Side-chain swaps in an antibody Fv modelled against an AMP-dependent synthetase/ligase domain protein

The target is an AMP-dependent synthetase/ligase domain-containing protein from Pseudomonadota, and the sequence used may represent only one domain of it. The site is a discontinuous, loop-rich surface that includes the C-terminal stretch of this sequence. The binder is an antibody Fv. All structures and outcomes described here are predicted by modelling, and none has been checked by experiment.

Target sequence: MTETQAGIYTRPGDALDAAANGAGRPGPGTEVRTVDAEGRRCAAGEEGELQVRGCLLFPGFFDNAEANQAAFTPDRWYRTGDLATMDAAGNVAITGRNKDIINRGGVKFNPRDVEDLLDSHPKILQSAIVPMPDPVLGERACCFVTLRPGAVRLALEEVTEFLLQHNIAKTKLPERLVIVAEMPLTPTRKIIKGRLKLPA

Starting design: VH: EVQLVQSGAEVKKPGESLRISCKGSGYTDTSFYISWVRQMPGKGLEWMGRIDLEDSDINYSPSFQGHVTLSADKSISTAYLQWSSLKASDTAIYYCARESQLSALGLESWGQGTLVTVSS VL: DIQMTQSPSSLSASVGDRVTITCRASQSFDDELNWYQQKPGKAPKLLIYATSYLQSGVPSRFSGRLSGTDFTLTISSLQPEDFATYYCQQDDGYTETFGQGTKVEIK

Binder residues carry the prefix H: (heavy chain) or L: (light chain), and residues without a prefix belong to the target. Numbering is sequential along each chain and follows no antibody scheme.

In the starting model, the target's Arg195 lies against H:Tyr33, forms salt bridges with H:Glu99 and L:Asp91, and hydrogen-bonds to the CDR-H3 backbone. Acidic residues of CDR-H2 meet Lys197. The light chain covers Thr186 and Pro187 and extends toward Tyr78, Thr80, Arg97 and Lys99. Each variant is built on the best design so far and compared with it.

(1) The H:S100N + H:L102M variant is predicted to win on affinity against the starting design. Both positions lie in CDR-H3, and both keep their contacts. H:Asn100 hydrogen-bonds to Arg195 through its backbone, as the serine does. H:Met102, like the leucine, rests on Glu182 and Pro184 and pairs backbone to backbone with Leu185. The pose shifts, and L:Asp30 comes to lie against Arg97. The flexible methionine may fit this surface better than branched leucine, but the swaps are made together, so neither can be credited alone. Both are carried forward.

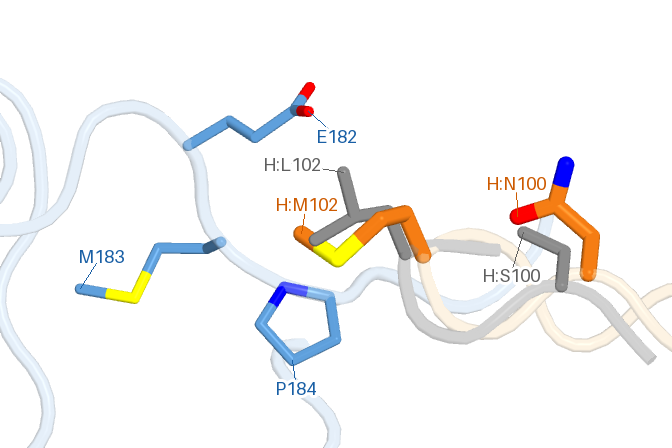
H:S100N + H:L102M near the target's Glu182, Met183 and Pro184, with old side chains in gray, new ones in orange and target residues in blue. These views use one predicted model apiece and draw its polar contacts as dashes; some don't hold up in repeat predictions, and the text doesn't count them.

(2) Adding H:S103Y to the binder should make binding weaker. In the best design so far, this CDR-H3 serine only grazes Leu185 and Arg195. Tyrosine sits against Leu185, but the binder moves and L:Asp30 no longer rests on Arg97. The ring may be too large to fit without displacing a loop whose backbone binds the target. Serine stays.

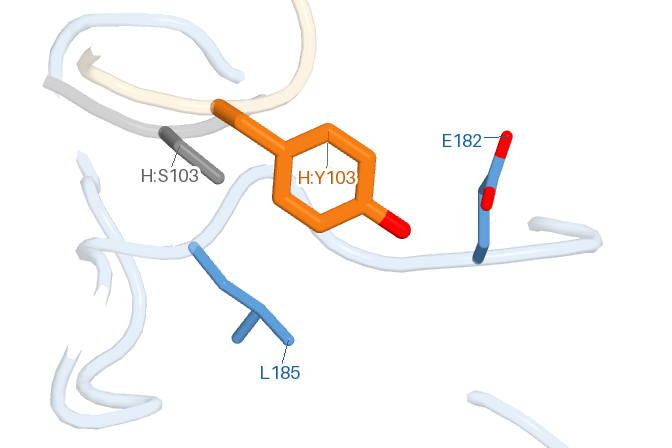
H:S103Y with the target's Glu182 and Leu185.

(3) With L:Q27I, the binder likely ranks alongside the best design so far. The CDR-L1 glutamine makes only slight contact with Tyr78, and isoleucine is similarly loose against Tyr78, Thr80 and Gly81. As the pose changes, H:Asp57 stops packing against Lys197 and L:Asp30 against Arg97. Neither side chain at position 27 is well engaged, which may be why exchanging polar for hydrophobic matters so little. The swap is not kept.

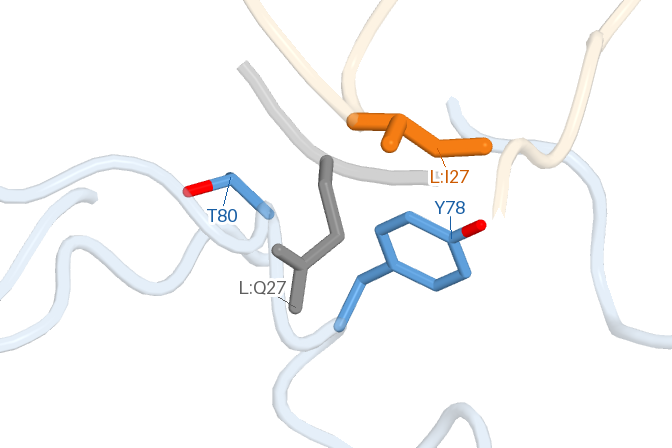
L:Q27I near the target's Tyr78 and Thr80, with the old binder superposed on the new pose.

(4) The L:A50M form of the binder is expected to grip the target less tightly. The CDR-L2 alanine lies on Pro187, which also contacts L:Tyr49 and L:Tyr53. Methionine keeps that contact and reaches Thr186, while the packing of L:Asp30 on Arg97 is lost. A methyl group may already fill the space beside the proline, so that a longer side chain crowds it. Alanine is retained.

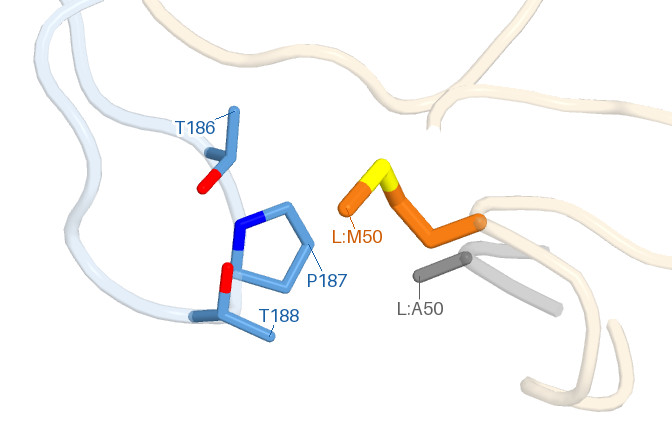
L:A50M beside the target's Thr186, Pro187 and Thr188.

(5) The binder bearing L:G93P is predicted to stick to the target less well than the best design so far. The CDR-L3 glycine lightly brushes Ile192, Gly194 and Arg195. Proline presses against Gly194, but the pose shifts and the neighbouring L:Asp92 loses its backbone hydrogen bond to Lys99. Glycine takes up little room and permits backbone angles that other residues disfavor, and this loop may need either property. Glycine stays.

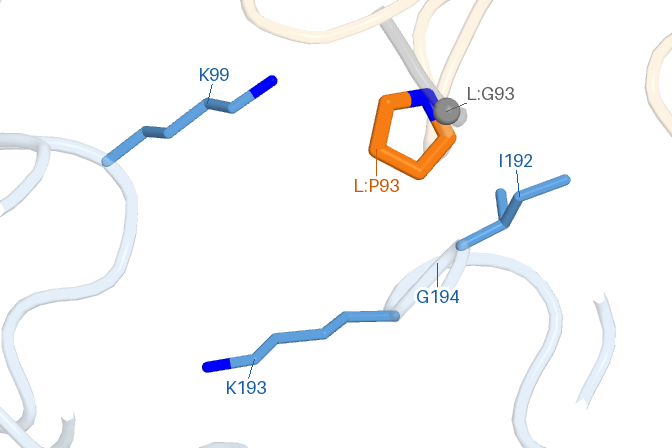
L:G93P with the target's Lys99, Ile192, Lys193 and Gly194.

(6) Against the best design so far, the H:D52Y variant loses on predicted affinity. The CDR-H2 aspartate forms a salt bridge with Lys197, whereas tyrosine can only lie against it. In the altered pose, H:Asp57 trades its packing on Lys197 for a salt bridge, H:Gln101 gains a hydrogen bond to the Arg195 backbone, and L:Asp30 loses its packing on Arg97. The gains apparently do not make up for the losses, which suggests that a carboxylate is well placed at position 52. The swap is dropped.

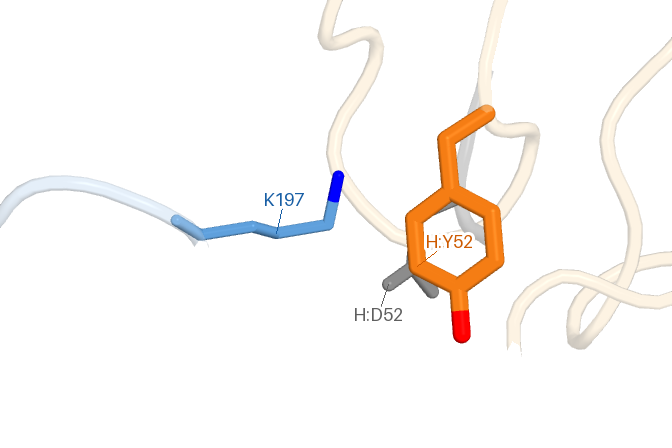
H:D52Y beside the target's Lys197.

(7) Adding H:G106D is expected to weaken binding. Neither glycine nor aspartate at this CDR-H3 position makes lasting contact with the target, so the effect is presumably indirect. The binder repositions, bringing H:Leu105 against Ile192 and L:Ser7 against Phe58 and Gly60. Meanwhile L:Asp30 loses its packing on Arg97, and L:Asp92 its backbone hydrogen bond to Lys99. A charged side chain in place of glycine may alter the shape of the loop or its seating against the light chain. Glycine is retained.

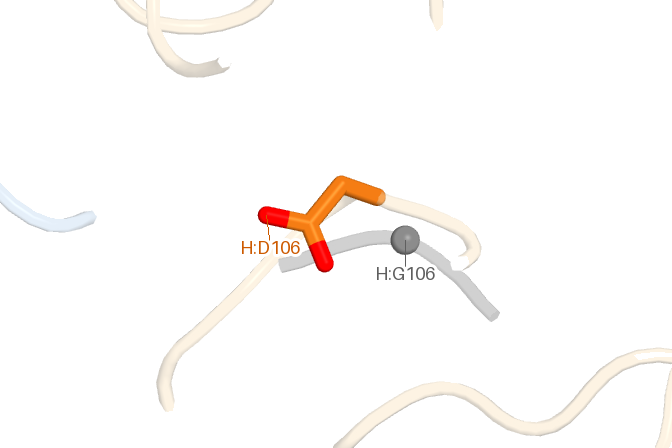
H:G106D, with no target residue close enough to be drawn.

(8) With H:D55W + L:T51D, the binder likely ranks below the best design so far in affinity. In CDR-H2, the salt bridge from H:Asp55 to Lys197 gives way to tryptophan packing against the lysine, and the pose shifts. In CDR-L2, position 51 has no persistent target contact as either threonine or aspartate. The lost charge pair is a plausible cause and echoes H:D52Y, but an indirect effect of the light-chain swap cannot be excluded. Neither swap is kept.

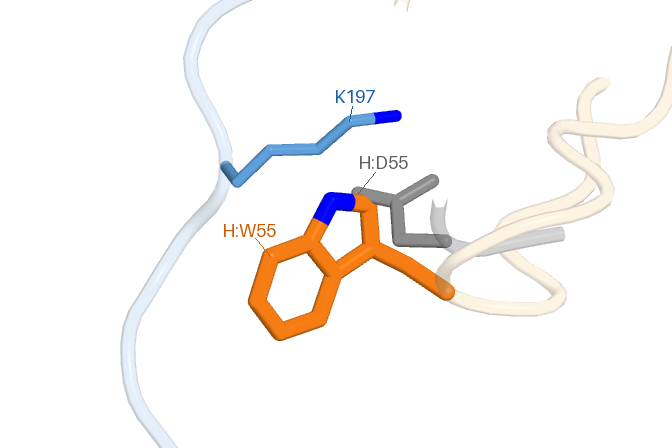
H:D55W beside the target's Lys197.

(9) The L:G93I form is modelled to grip the target less tightly. In place of glycine's light contacts with Ile192, Gly194 and Arg195, isoleucine just skims Lys99 and Gly194. The pose moves and H:Asp52 gains packing on Lys197, but L:Asp92 again loses its backbone hydrogen bond to Lys99. Proline and isoleucine thus cost the same bond, which points to a need for glycine's small size or flexibility and not merely a problem with the proline ring. Glycine stays.

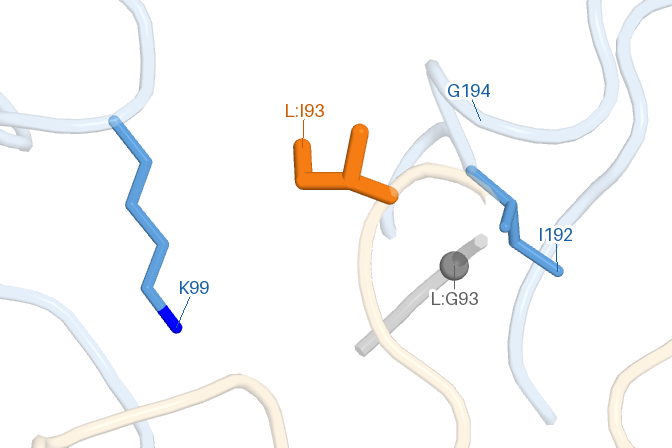
L:G93I with the target's Lys99, Ile192 and Gly194.

(10) The binder bearing L:Q27W should stick to the target about as well as the best design so far. Where glutamine hardly reaches Tyr78, tryptophan spreads over the target's Leu50, Tyr78, Thr80, Gly81 and Asp82, and its backbone hydrogen-bonds to Tyr78. In the new pose, H:Asp57 exchanges packing on Lys197 for a salt bridge, and L:Asp30 loses its packing on Arg97. The contacts do not explain why this broader footprint brings no gain. The L:Asp30 packing is also absent from the other tied variant, L:Q27I, so its loss alone is a poor explanation for the weaker variants. Glutamine is retained.

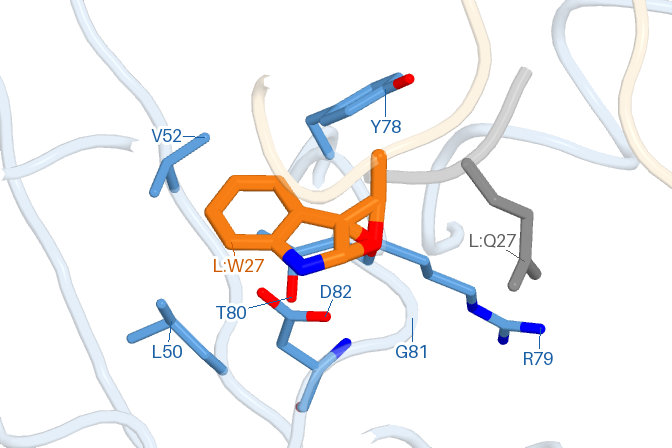
L:Q27W near the target's Leu50, Val52 and Tyr78 to Asp82, with the old binder superposed on the new pose.

(11) Against the best design so far, the H:M102R variant is predicted to lose on affinity. Arginine keeps methionine's contact with Glu182 and its backbone pairing with Leu185, and it adds a salt bridge to Glu182. However, it no longer rests on Pro184, and the pose shifts. Both leucine and methionine cover that proline, and this nonpolar contact may be worth more than a charge pair that must compete with water. Methionine stays.

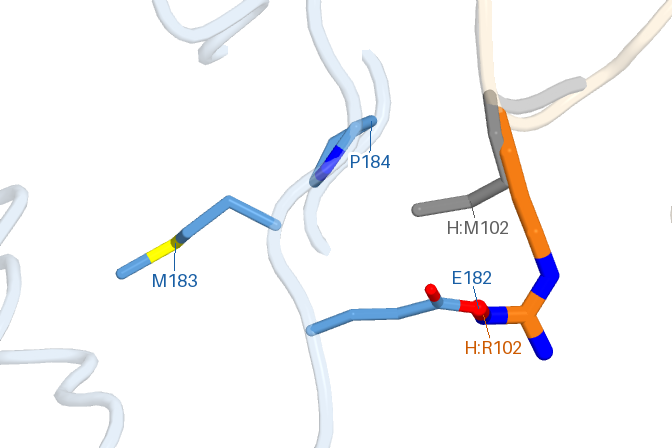
H:M102R near the target's Glu182, Met183 and Pro184.

(12) Adding H:D57E should make little difference to binding. The CDR-H2 aspartate lies against Lys197, and the longer glutamate does the same while also forming a salt bridge. The binder shifts, bringing L:Ser26 onto Phe61. Lys197 is already paired with H:Asp52 and H:Asp55, so a further acidic partner may have little to add. The swap is not carried forward.

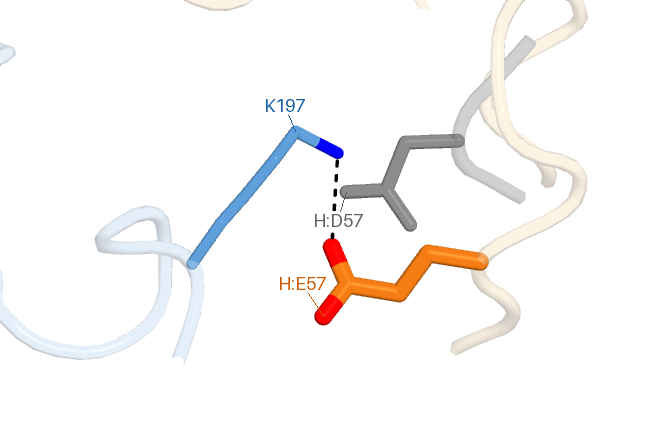
H:D57E beside the target's Lys197.

(13) With H:Y33H + L:Y49F, the binder likely ranks far below the best design so far. In CDR-H1, tyrosine lies against Arg195, which the smaller histidine scarcely reaches. At light-chain framework position 49, phenylalanine rests on Pro187 just as tyrosine does. The pose changes, and L:Arg24 loses contact with Phe58. A tyrosine ring is a good partner for arginine's flat, positively charged end, so its removal at H:Tyr33 is the more probable cause, although neither swap is tested alone. Both tyrosines are retained.

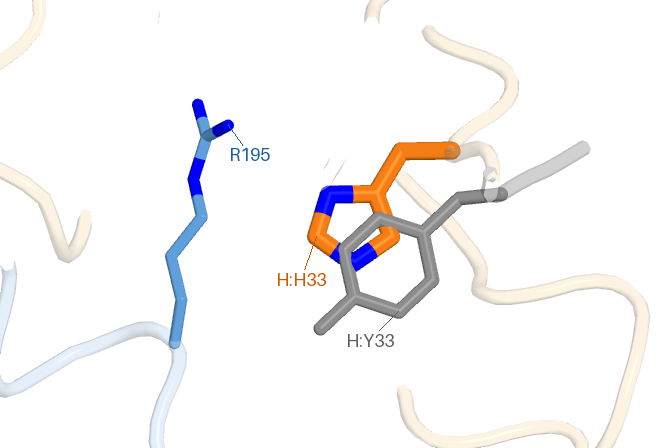
H:Y33H beside the target's Arg195.

(14) The L:E32V form of the binder is predicted to grip the target more tightly. The CDR-L1 glutamate forms a salt bridge with Arg11, hydrogen-bonds to Thr188 and lies against Thr186. Valine keeps only the Thr186 contact, and the pose shifts. The contacts alone do not account for the improvement. One possibility is that the glutamate's polar bonds fail to repay the cost of stripping water from its charge, whereas valine meets the threonine without that penalty. The swap joins H:S100N + H:L102M in the best design so far.

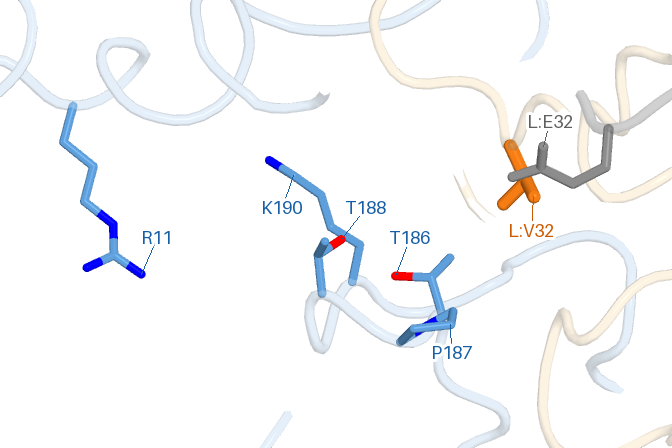
L:E32V with the target's Arg11, Thr186, Pro187, Thr188 and Lys190.

(15) The binder bearing L:D30Q is expected to stick to the target better than the best design so far. With L:Val32 in place, this CDR-L1 aspartate forms a salt bridge with Lys190. Glutamine gives that up and, in a shifted pose, lies against Ile94 and Arg97. It hydrogen-bonds to Asp82 and to the Gly96 backbone, while its own backbone bonds to Lys190. The longer, neutral amide can both donate and accept hydrogen bonds, which probably lets it settle beside Asp82 where a carboxylate would be repelled. The swap is carried forward.

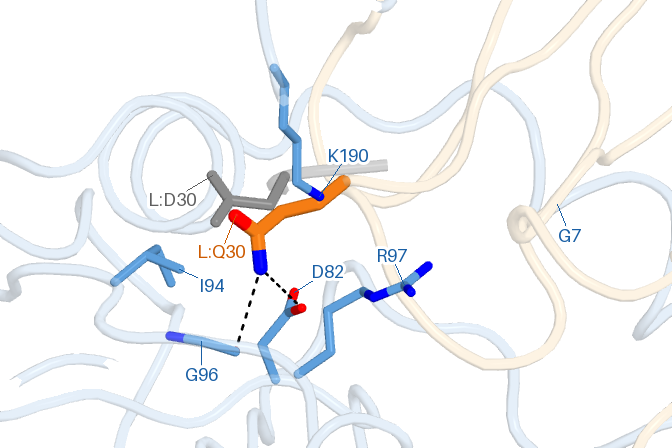
L:D30Q with the target's Gly7, Asp82, Ile94, Gly96, Arg97 and Lys190.

The best design overall carries H:S100N + H:L102M + L:E32V + L:D30Q. It is predicted to bind far better than the starting design, and its interface is modelled with confidence.

Final design: VH: EVQLVQSGAEVKKPGESLRISCKGSGYTDTSFYISWVRQMPGKGLEWMGRIDLEDSDINYSPSFQGHVTLSADKSISTAYLQWSSLKASDTAIYYCARENQMSALGLESWGQGTLVTVSS VL: DIQMTQSPSSLSASVGDRVTITCRASQSFQDVLNWYQQKPGKAPKLLIYATSYLQSGVPSRFSGRLSGTDFTLTISSLQPEDFATYYCQQDDGYTETFGQGTKVEIK

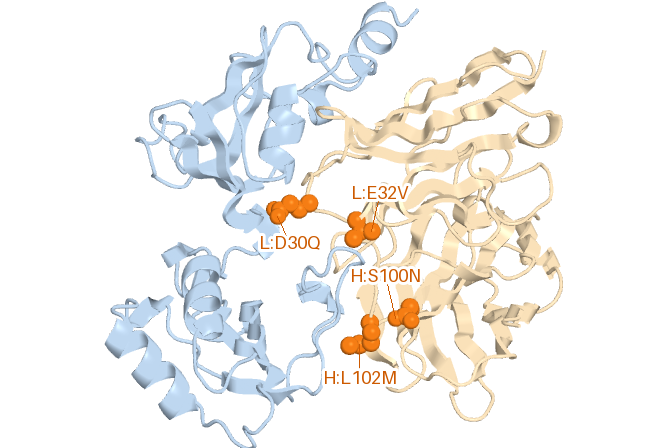
The whole final complex, with the target in pale blue, the binder in pale orange and the side chains that differ from the start as orange spheres.

The main contacts with Arg195, Lys197 and Pro187 persist in this model, but CDR-L1 sits differently. L:Ser28 and the L:Phe29 backbone hydrogen-bond to Asp82, and L:Phe29 rests on Leu16 and Thr80. Nearby, L:Asp31 forms a salt bridge with Arg97, and L:Asp92 with Lys99.

The predictions favor a binder that encloses Arg195 with an aromatic ring at H:Tyr33, carboxylates at H:Glu99 and L:Asp91, and the CDR-H3 backbone, although those carboxylates are never varied. They favor acidic partners for Lys197 at H:Asp52 and probably H:Asp55. Along the target's Glu182 to Pro187, they favor uncharged side chains of modest size: H:Met102 over Pro184, L:Val32 against Thr186 and L:Ala50 on Pro187. Beside Asp82 and Gly96, they favor a neutral hydrogen-bonding side chain such as L:Gln30.

The predictions argue against added bulk at H:Ser103 and L:Ala50, against replacing L:Gly93 or H:Gly106, and against exchanging the acidic partners of Lys197 for aromatic rings. The swaps tried at L:Gln27 and H:Asp57 are tolerated but bring no gain. Salt bridges are not favored for their own sake: added ones at H:Arg102 and H:Glu57 do not help, whereas giving up those of L:Glu32 and L:Asp30 accompanies tighter predicted binding.